The starting design is a nanobody directed against an HTH domain-containing protein from Mammaliicoccus. All binding effects described here are inferred from computed structures, and none has been tested by experiment.

Target sequence: METRDLNIVKILYQHQHEYMNSDAIAKLLGLSSKTIRSHIKIINEASNEYGFTILIKKSKGYQLQIMDEGLFNYFLNERFLKDENLNFNNQDSRIRYIMKKIIAG

Starting nanobody sequence: DVQLVESGGGLVQPGGSLRLSCAASESNIFLYDWAWYRQGPGEQRELVAVISWYGSTKYADSVKGRFTISRDNAKNMVYLLMSNLRPEDTAVYYCNRVNGEPWGQGTQVTVSS

The predicted pose of the binder on its target:
């Protein structure tokens, strides 16, 4: 799923209690409404594997629906915030702080 | 041309609390994961806390249970609530998108015993 598709999913998830039309989504992403409609079609072809679907209501637009919370949470963790992409410095900072206090003192 | 303004730092005694704020002008913070970092004197900038675009949080072991990161997408604000502060928490604190640039000026936190 490319970045453009992920941003569409983010917008729909943040507005999951309402329908959003393609013009509104397009404005937020700086894209055309035609591009939004075509990419939503592609997203929906695979959305069940990720535990969601995008409901389409012709006069109202699009709404994200979570079908399987376990699959959807796995999708979020694999795509957005993985531990391997974060570099937490746990004990090293505390040791350096203590050593500086000793040297300065 | 994103501008980041950190605020809320100051001088506190050990055990004290502070709430840091991060204002991001012209950034749609709702699309991004946000983080707080800190840098002590002569040290490298280190990651302290992360909040995903969907609200999930992660913390450095040294601050778990004491610090809370949060976000307000409507106000384009990211926060760090710091409790039970220790002298080793003394640093300049910065906010940014995860892997983001450029950096703001930061806000100084000094915990003095």
């Amino acid at each position: 799923m490319e970045t453009r598709d992920l941003n569409i999913v983010k917008i729909l998830y943040q507005h999951q209690h309402e329908y959003m039309n393609s013009d509104a989504i397009a404005k937020l992403l700086g894209l055309s409404s035609k591009t939004i409609r075509s990419h939503i079609k592609i997203i929906n072809e695979a959305s069940n594997e990720y535990g969601f679907t995008i409901l389409i209501k012709k006069s109202k637009g699009y709404q994200l629906q979570i079908m399987d919370e376990g699959l959807f949470n796995y999708f979020l963790n694999e795509r957005f915030l993985k531990d391997e992409n974060l570099n937490f410095n746990n004990q090293d900072s505390r040791i350096r702080y203590i050593m500086k206090k000793i040297i300065a003192g | 041309d994103v501008q980041l303004v950190e605020s809320g730092g100051g001088l506190v005694q050990p055990g004290g609390s502070l709430r840091l704020s991060c204002a991001a002008s012209e950034s749609n913070i709702f699309l991004y994961d946000w983080a707080w970092y800190r840098q002590g004197p002569g040290e490298q900038r280190e990651l302290v806390a992360v909040i995903s675009w969907y609200g999930s949080t992660k913390y450095a072991d040294s601050v778990k249970g004491r610090f809370t990161i949060s976000r307000d997408n409507a106000k384009n604000m990211v926060y760090l609530l710091m409790s039970n502060l220790r002298p080793e928490d003394t640093a300049v604190y910065y906010c940014n998108r995860v892997n983001g640039e450029p950096w703001g000026q930061g806000t100084q936190v000094t915990v003095s015993s």

Numbering is sequential along each chain and follows no antibody scheme. The nanobody's CDR1 lies against the target's helical residues Lys10, Ile11, Gln14, Leu28 and Leu29. Its CDR2 covers a largely hydrophobic patch around target Tyr13, Leu76, Phe80 and Leu81, and binder Lys58 forms a salt bridge with target Asp83. Framework residues Leu47, Ala60 and Asp61 meet the target loop from Leu86 to Asn90. Each candidate carries replacements in the binder and is compared with the reference, the best design so far, which is initially the starting design.

The first candidate is Asp33Met+Tyr54Arg. Asp33 in CDR1 only grazes target Phe80 and Leu81, while Tyr54 in CDR2 rests on target Tyr13, Leu76 and Phe80. The pair is predicted to diminish binding sharply. No reliable binding arrangement emerges, possibly because a charged arginine suits this nonpolar patch poorly.

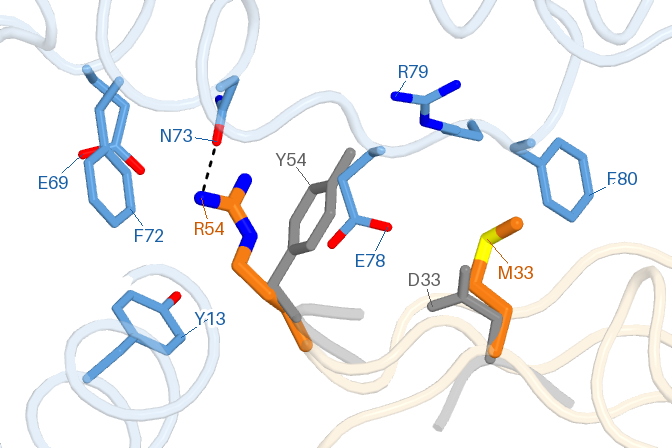
Tyr54Arg and Asp33Met near target Tyr13 and Phe80, with old side chains in gray, new ones in orange and target residues in blue. Dashes in these pictures mark polar contacts in a single prediction; a bond that most other predictions lack is treated as absent in the text.

Phe30His+Leu31Ile+Ser56Lys alters both CDR1 and CDR2. Phe30 contacts target Ile11, Gln14 and Leu28, Leu31 meets target Lys10 and Leu29, and Ser56 brushes target Leu81. The predicted effect is negative. The binder's placement is uncertain, but a more polar ring and a differently branched neighbor may fit the helical surface less well.

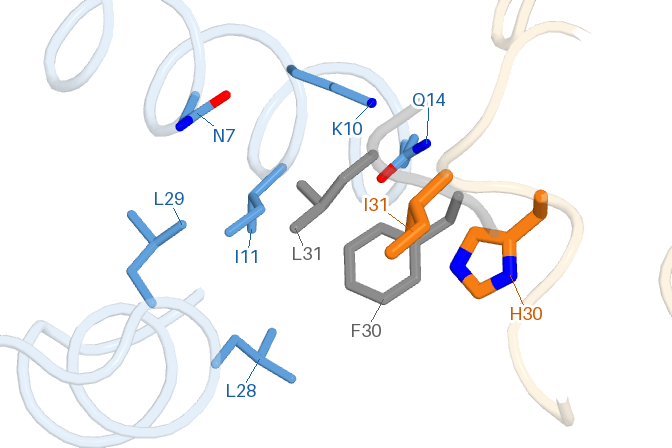
Leu31Ile and Phe30His beside target Lys10, Ile11, Gln14 and Leu28.

Ser52Arg+Tyr54Phe changes the CDR2 serine lying against target Leu81 and the tyrosine on the hydrophobic patch. This candidate is predicted to boost binding and becomes the reference. Arg52 forms a hydrogen bond to the backbone of target Leu81 and a salt bridge with target Asp83, while Phe54 retains only target Tyr13. Binder Lys58 also settles against target Asp83 and Leu86. A long, positive side chain reaching an acidic loop is a plausible explanation, although the replacements are not tested separately.

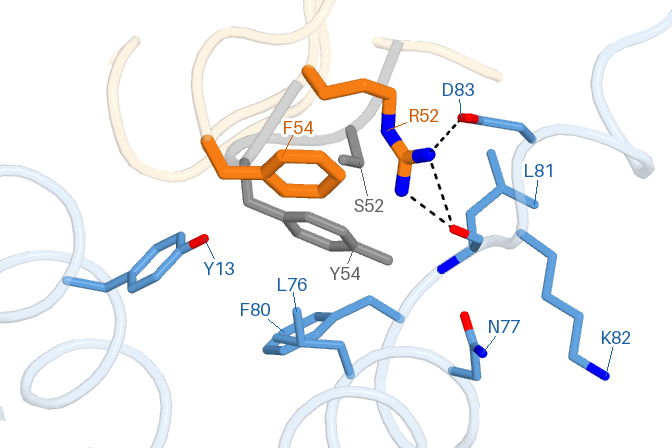
Tyr54Phe and Ser52Arg with target Tyr13, Leu81 and Asp83.

In Phe30Tyr+Asp33Asn+Phe54Trp, the outgoing residues touch target Ile11, Gln14 and Leu28 (Phe30), Leu81 marginally (Asp33), and Tyr13 (Phe54). Predicted binding is essentially unchanged, and the reference stays. Trp54 spreads over target Tyr13, Leu76, Phe80 and Leu81, and the framework gains salt bridges. However, Tyr30 gives up target Leu28, Asn33 has no lasting partner, and binder Arg52 loses its hydrogen bond and salt bridge. Gains and losses may cancel.

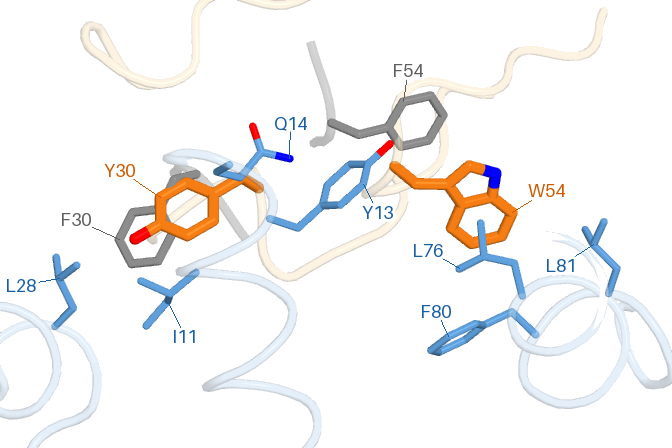
Phe30Tyr and Phe54Trp with target Ile11, Tyr13, Gln14 and Phe80.

Phe30Tyr+Tyr59Ile again changes the ring beside target Ile11 and Gln14, together with a CDR2 tyrosine that makes glancing contact with target Phe88. The predicted effect is strongly negative, and the complex cannot be modeled with confidence. Because the preceding candidate accommodates Tyr30, suspicion falls on Tyr59Ile, which may disturb the binder's own structure.

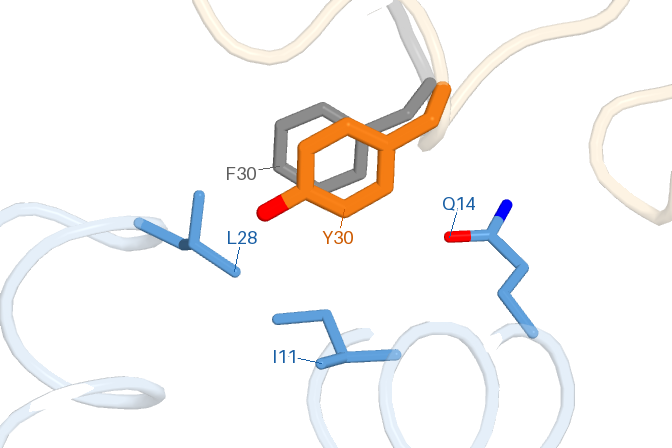
Phe30Tyr, overlaid on the reference's pose, beside target Ile11, Gln14 and Leu28.

Phe30Ala+Val50Met+Tyr59Asp changes those same positions and also CDR2 Val50, which sits against target Leu86 and Phe88. It is predicted to diminish binding greatly. The modeling finds no dependable placement. Alanine removes the ring that covers target Ile11, and methionine may crowd the loop, but either explanation is tentative.

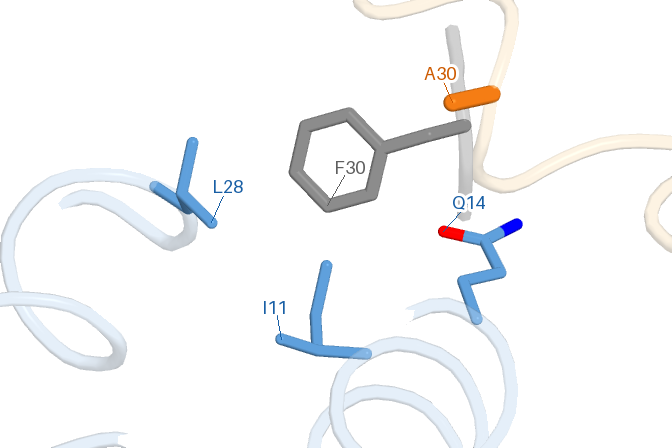
Phe30Ala beside target Ile11, Gln14 and Leu28.

Asn28Pro+Phe30Tyr+Phe54Trp replaces a CDR1 asparagine that skims target Leu28, the ring on target Ile11, Gln14 and Leu28, and the ring on target Tyr13. The predicted effect is strongly positive, and this candidate becomes the reference. Tyr30 contacts target Ile11, Gln14 and His15, and the larger Trp54 ring spans target Tyr13, Leu76 and Phe80. In the framework, Asp61 gains a backbone hydrogen bond with target Asn90, and Asn73 bonds to target Gln14.

Pro28 remains peripheral, though it may stiffen CDR1. The same aromatic replacements were neutral alongside Asp33Asn, where the Arg52 bonds were lost, whereas here those bonds survive. Proline may therefore help, Asn33 may have masked a benefit, or both.

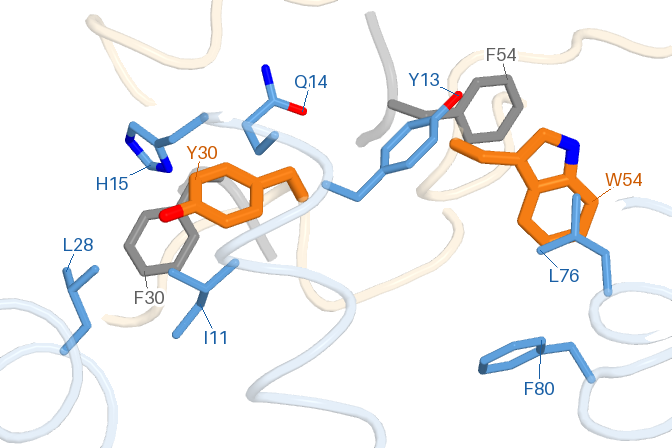
Phe30Tyr and Phe54Trp with target Ile11, Tyr13, His15, Leu76 and Phe80.

Arg52Leu+Trp54Asp+Asn99Arg replaces the arginine bonded to target Leu81 and Asp83, the tryptophan on the hydrophobic patch, and a CDR3 asparagine at the edge of target Leu81. A large negative effect on binding is predicted. The binder has no well-defined position, perhaps because leucine cannot form the salt bridge and aspartate brings charge to a nonpolar surface.

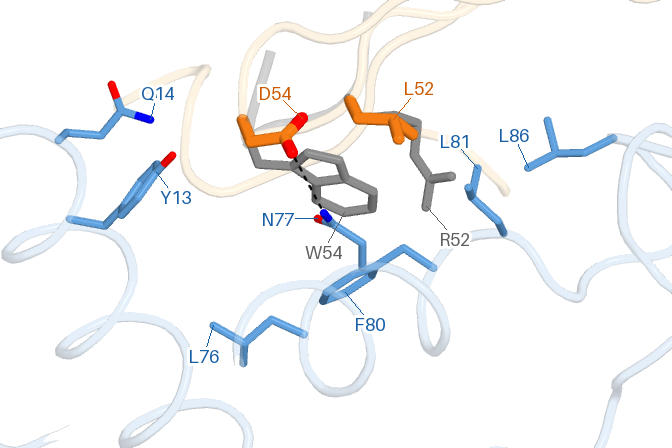
Trp54Asp and Arg52Leu near target Tyr13, Leu76, Phe80 and Leu81.

Pro28Met+Trp54Phe+Lys58Asn changes the proline near target Leu28, the same tryptophan, and the CDR2 lysine that pairs with target Asp83 and lies along Leu86 and Phe88. The combination is predicted to diminish binding substantially. Met28 now rests on target Leu28 and Phe54 still covers the patch, but Asn58 keeps only target Phe88, and binder Asp61 releases target Asn90. The weakened hold on the loop is a likely contributor, and added hydrophobic contact appears not to compensate.

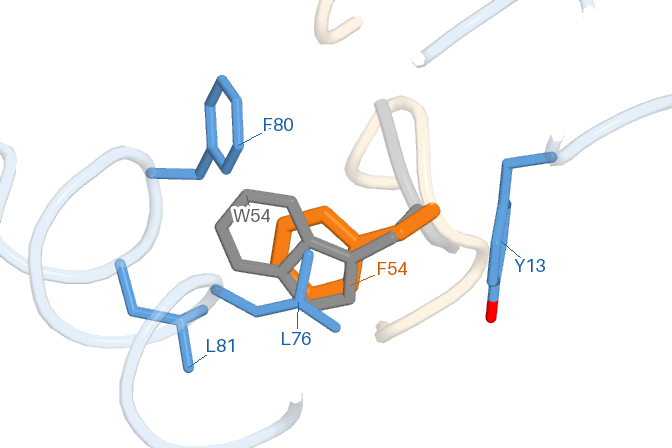
Trp54Phe against target Tyr13, Leu76, Phe80 and Leu81.

Tyr30Phe+Arg52Leu replaces the tyrosine on target Ile11, Gln14 and His15 and the arginine bonded to target Leu81 and Asp83. Its predicted effect is markedly negative. Phe30 no longer reaches target His15, and Leu52 touches target Leu81 without polar bonds. Binder Lys58 also loses its salt bridge, which suggests that Arg52 and Lys58 engage target Asp83 cooperatively.

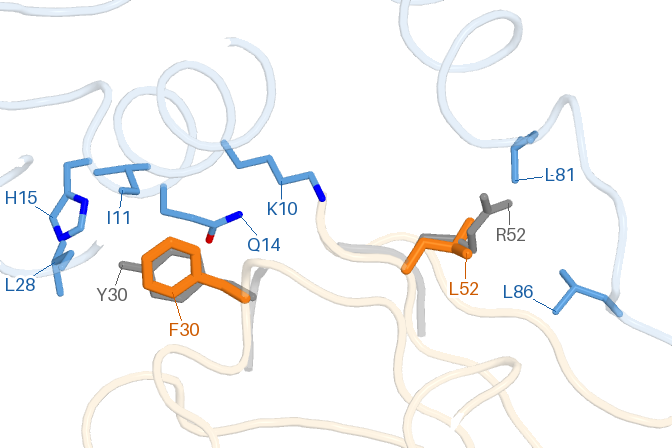
Tyr30Phe and Arg52Leu with target Ile11, Gln14, His15 and Leu81.

Tyr59Met+Val98Met involves residues at the rim: Tyr59 is near target Phe88, and Val98 in CDR3 is near target Leu81 and Leu86. This pair is predicted to diminish binding. Both methionines stay marginal, while binder Leu47 loses target Leu86 and binder Asp61 loses target Asn90. The effect seems indirect, perhaps a change in how the framework sits against the loop.

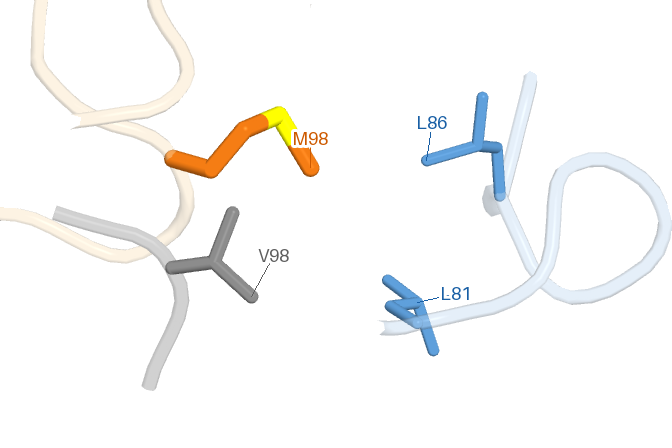
Val98Met near target Leu81 and Leu86.

Leu31Glu+Trp53Glu acts on Leu31, which contacts target Asn7 and Lys10, and on CDR2 Trp53, which lies against target Lys10, Tyr13, Leu76 and Phe80. The predicted effect is large and negative. The binder repositions, and Glu31 finds no consistent partner. Glu53 forms a salt bridge with target Lys10 and a backbone hydrogen bond with target Gln14, but abandons the hydrophobic patch. Pairing with the lysine appears to be a poor trade for that nonpolar contact.

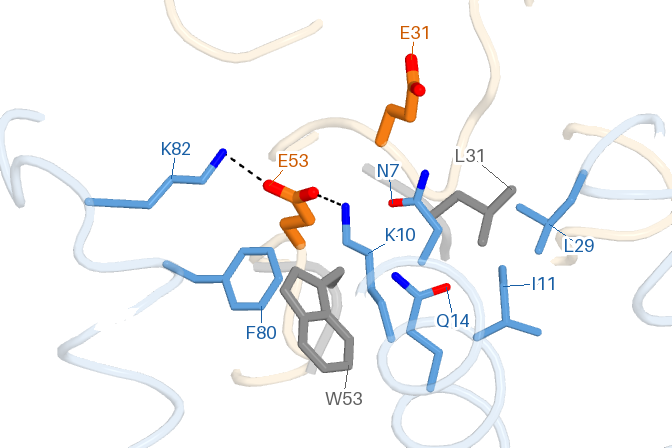
Trp53Glu and Leu31Glu near target Asn7, Lys10, Gln14 and Phe80.

Tyr30Arg+Val50Thr changes the ring on target Ile11, Gln14 and His15 and the valine against target Leu86 and Phe88. Together they are predicted to diminish binding severely. No trustworthy complex results. Both replacements add polarity beside hydrophobic target residues, which may be the cause.

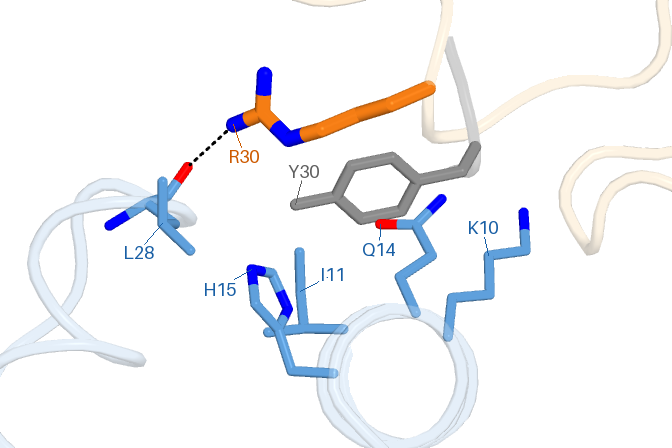
Tyr30Arg beside target Ile11, Gln14 and His15.

Leu31Trp+Trp53Asp+Trp54Tyr alters the leucine beside target Asn7 and Lys10 and both tryptophans over target Tyr13, Leu76 and Phe80. The predicted effect is strongly negative, with the binding geometry unresolved. Tyrosine occupies position 54 in the starting design, so the bulk of Trp31 and the charge of Asp53 are likelier causes.

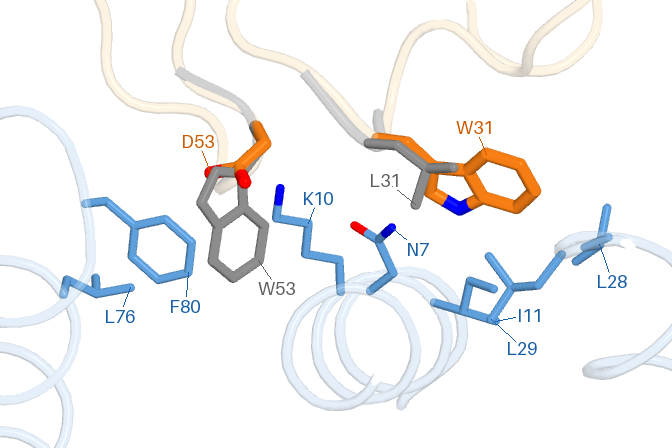
Leu31Trp and Trp53Asp, overlaid on the reference's pose, near target Asn7, Lys10, Leu76 and Phe80.

Tyr30Phe+Trp53Phe keeps aromatic rings at the positions facing target Ile11, Gln14 and His15 and target Lys10, Tyr13, Leu76 and Phe80. It is predicted to diminish binding considerably. Phe30 trades target His15 for Leu28, and Phe53 holds only target Lys10 and Phe80. Binder Trp54 loses target Phe80, and binder Asn73 loses its bond to target Gln14. Phenylalanine may be too small to span the site that Trp53 fills, although Tyr30Phe could share responsibility.

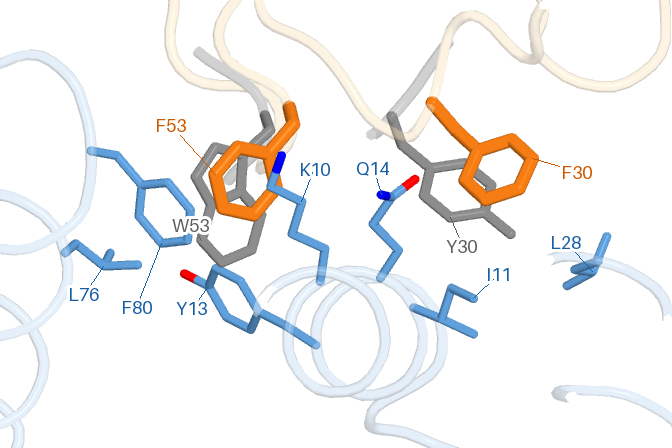
Trp53Phe and Tyr30Phe with target Lys10, Ile11, Gln14 and Phe80.

Arg52Tyr+Trp53Ser replaces the arginine paired with target Asp83 and the tryptophan stretching from target Lys10 to Phe80. The effect on binding is predicted to be very negative. The binder cannot be placed reliably, as might be expected when a salt bridge and a broad nonpolar surface are removed together.

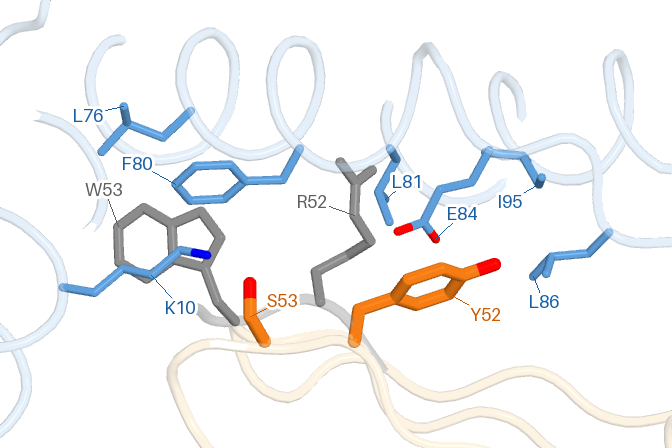
Arg52Tyr and Trp53Ser near target Lys10, Leu76, Phe80 and Leu81.

Trp53Phe+Trp54Asn changes the adjacent tryptophans that share target Tyr13, Leu76 and Phe80. This candidate is predicted to diminish binding steeply. Its docked arrangement is uncertain, and a smaller ring beside a short polar side chain probably covers too little of the patch.

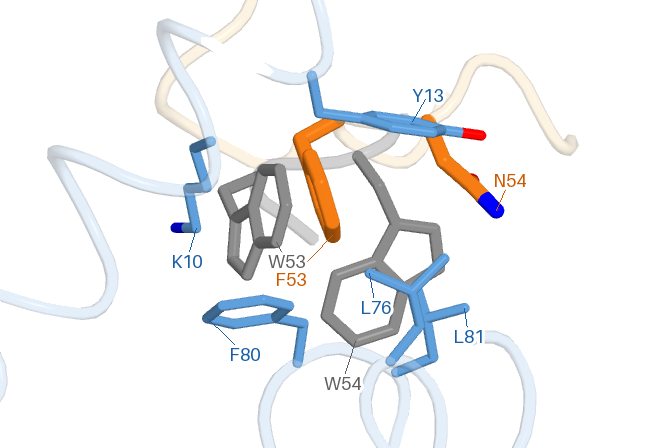
Trp53Phe and Trp54Asn near target Lys10, Tyr13, Leu76 and Phe80.

The best design overall carries Asn28Pro+Phe30Tyr+Ser52Arg+Tyr54Trp relative to the start. It is predicted to bind far better than the starting design, and its interface is modeled with confidence.

Final nanobody sequence: DVQLVESGGGLVQPGGSLRLSCAASESPIYLYDWAWYRQGPGEQRELVAVIRWWGSTKYADSVKGRFTISRDNAKNMVYLLMSNLRPEDTAVYYCNRVNGEPWGQGTQVTVSS

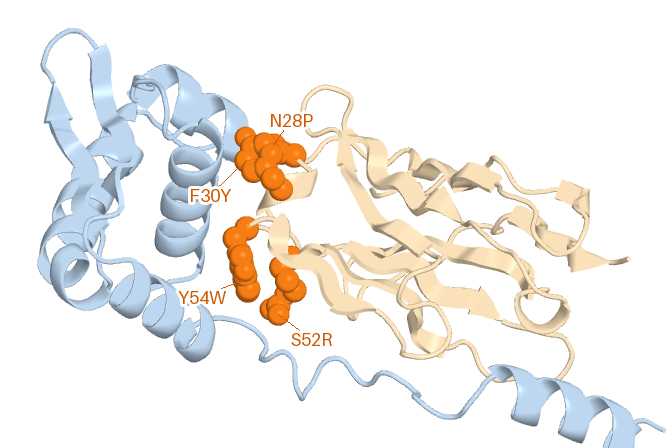
The final complex, with the target in pale blue, the binder in pale orange and side chains that differ from the start as orange spheres.

For this target, the predictions favor large aromatic side chains at binder positions 53 and 54, with tryptophans covering target Tyr13, Leu76 and Phe80. Next to them, they favor positive residues, Arg52 and Lys58, paired with target Asp83. On the helical surface, the preferred arrangement has Tyr30 against target Ile11, Gln14 and His15, Leu31 beside target Asn7 and Lys10, and proline at the peripheral position 28. Nonpolar Leu47 and Val50 seat the binder on target Leu86 and Phe88, with support from binder Asp61 at target Asn90 and binder Asn73 at target Gln14.

The predictions disfavor charged or small side chains at binder positions 30, 53 and 54, any reduction in the size of Trp53, and loss of positive charge near target Asp83. Every candidate that replaces binder Tyr59 also fares worse, despite that residue's slight contact. Because all replacements are made in combination, these preferences are inferences from recurring patterns, and no single position's contribution is isolated.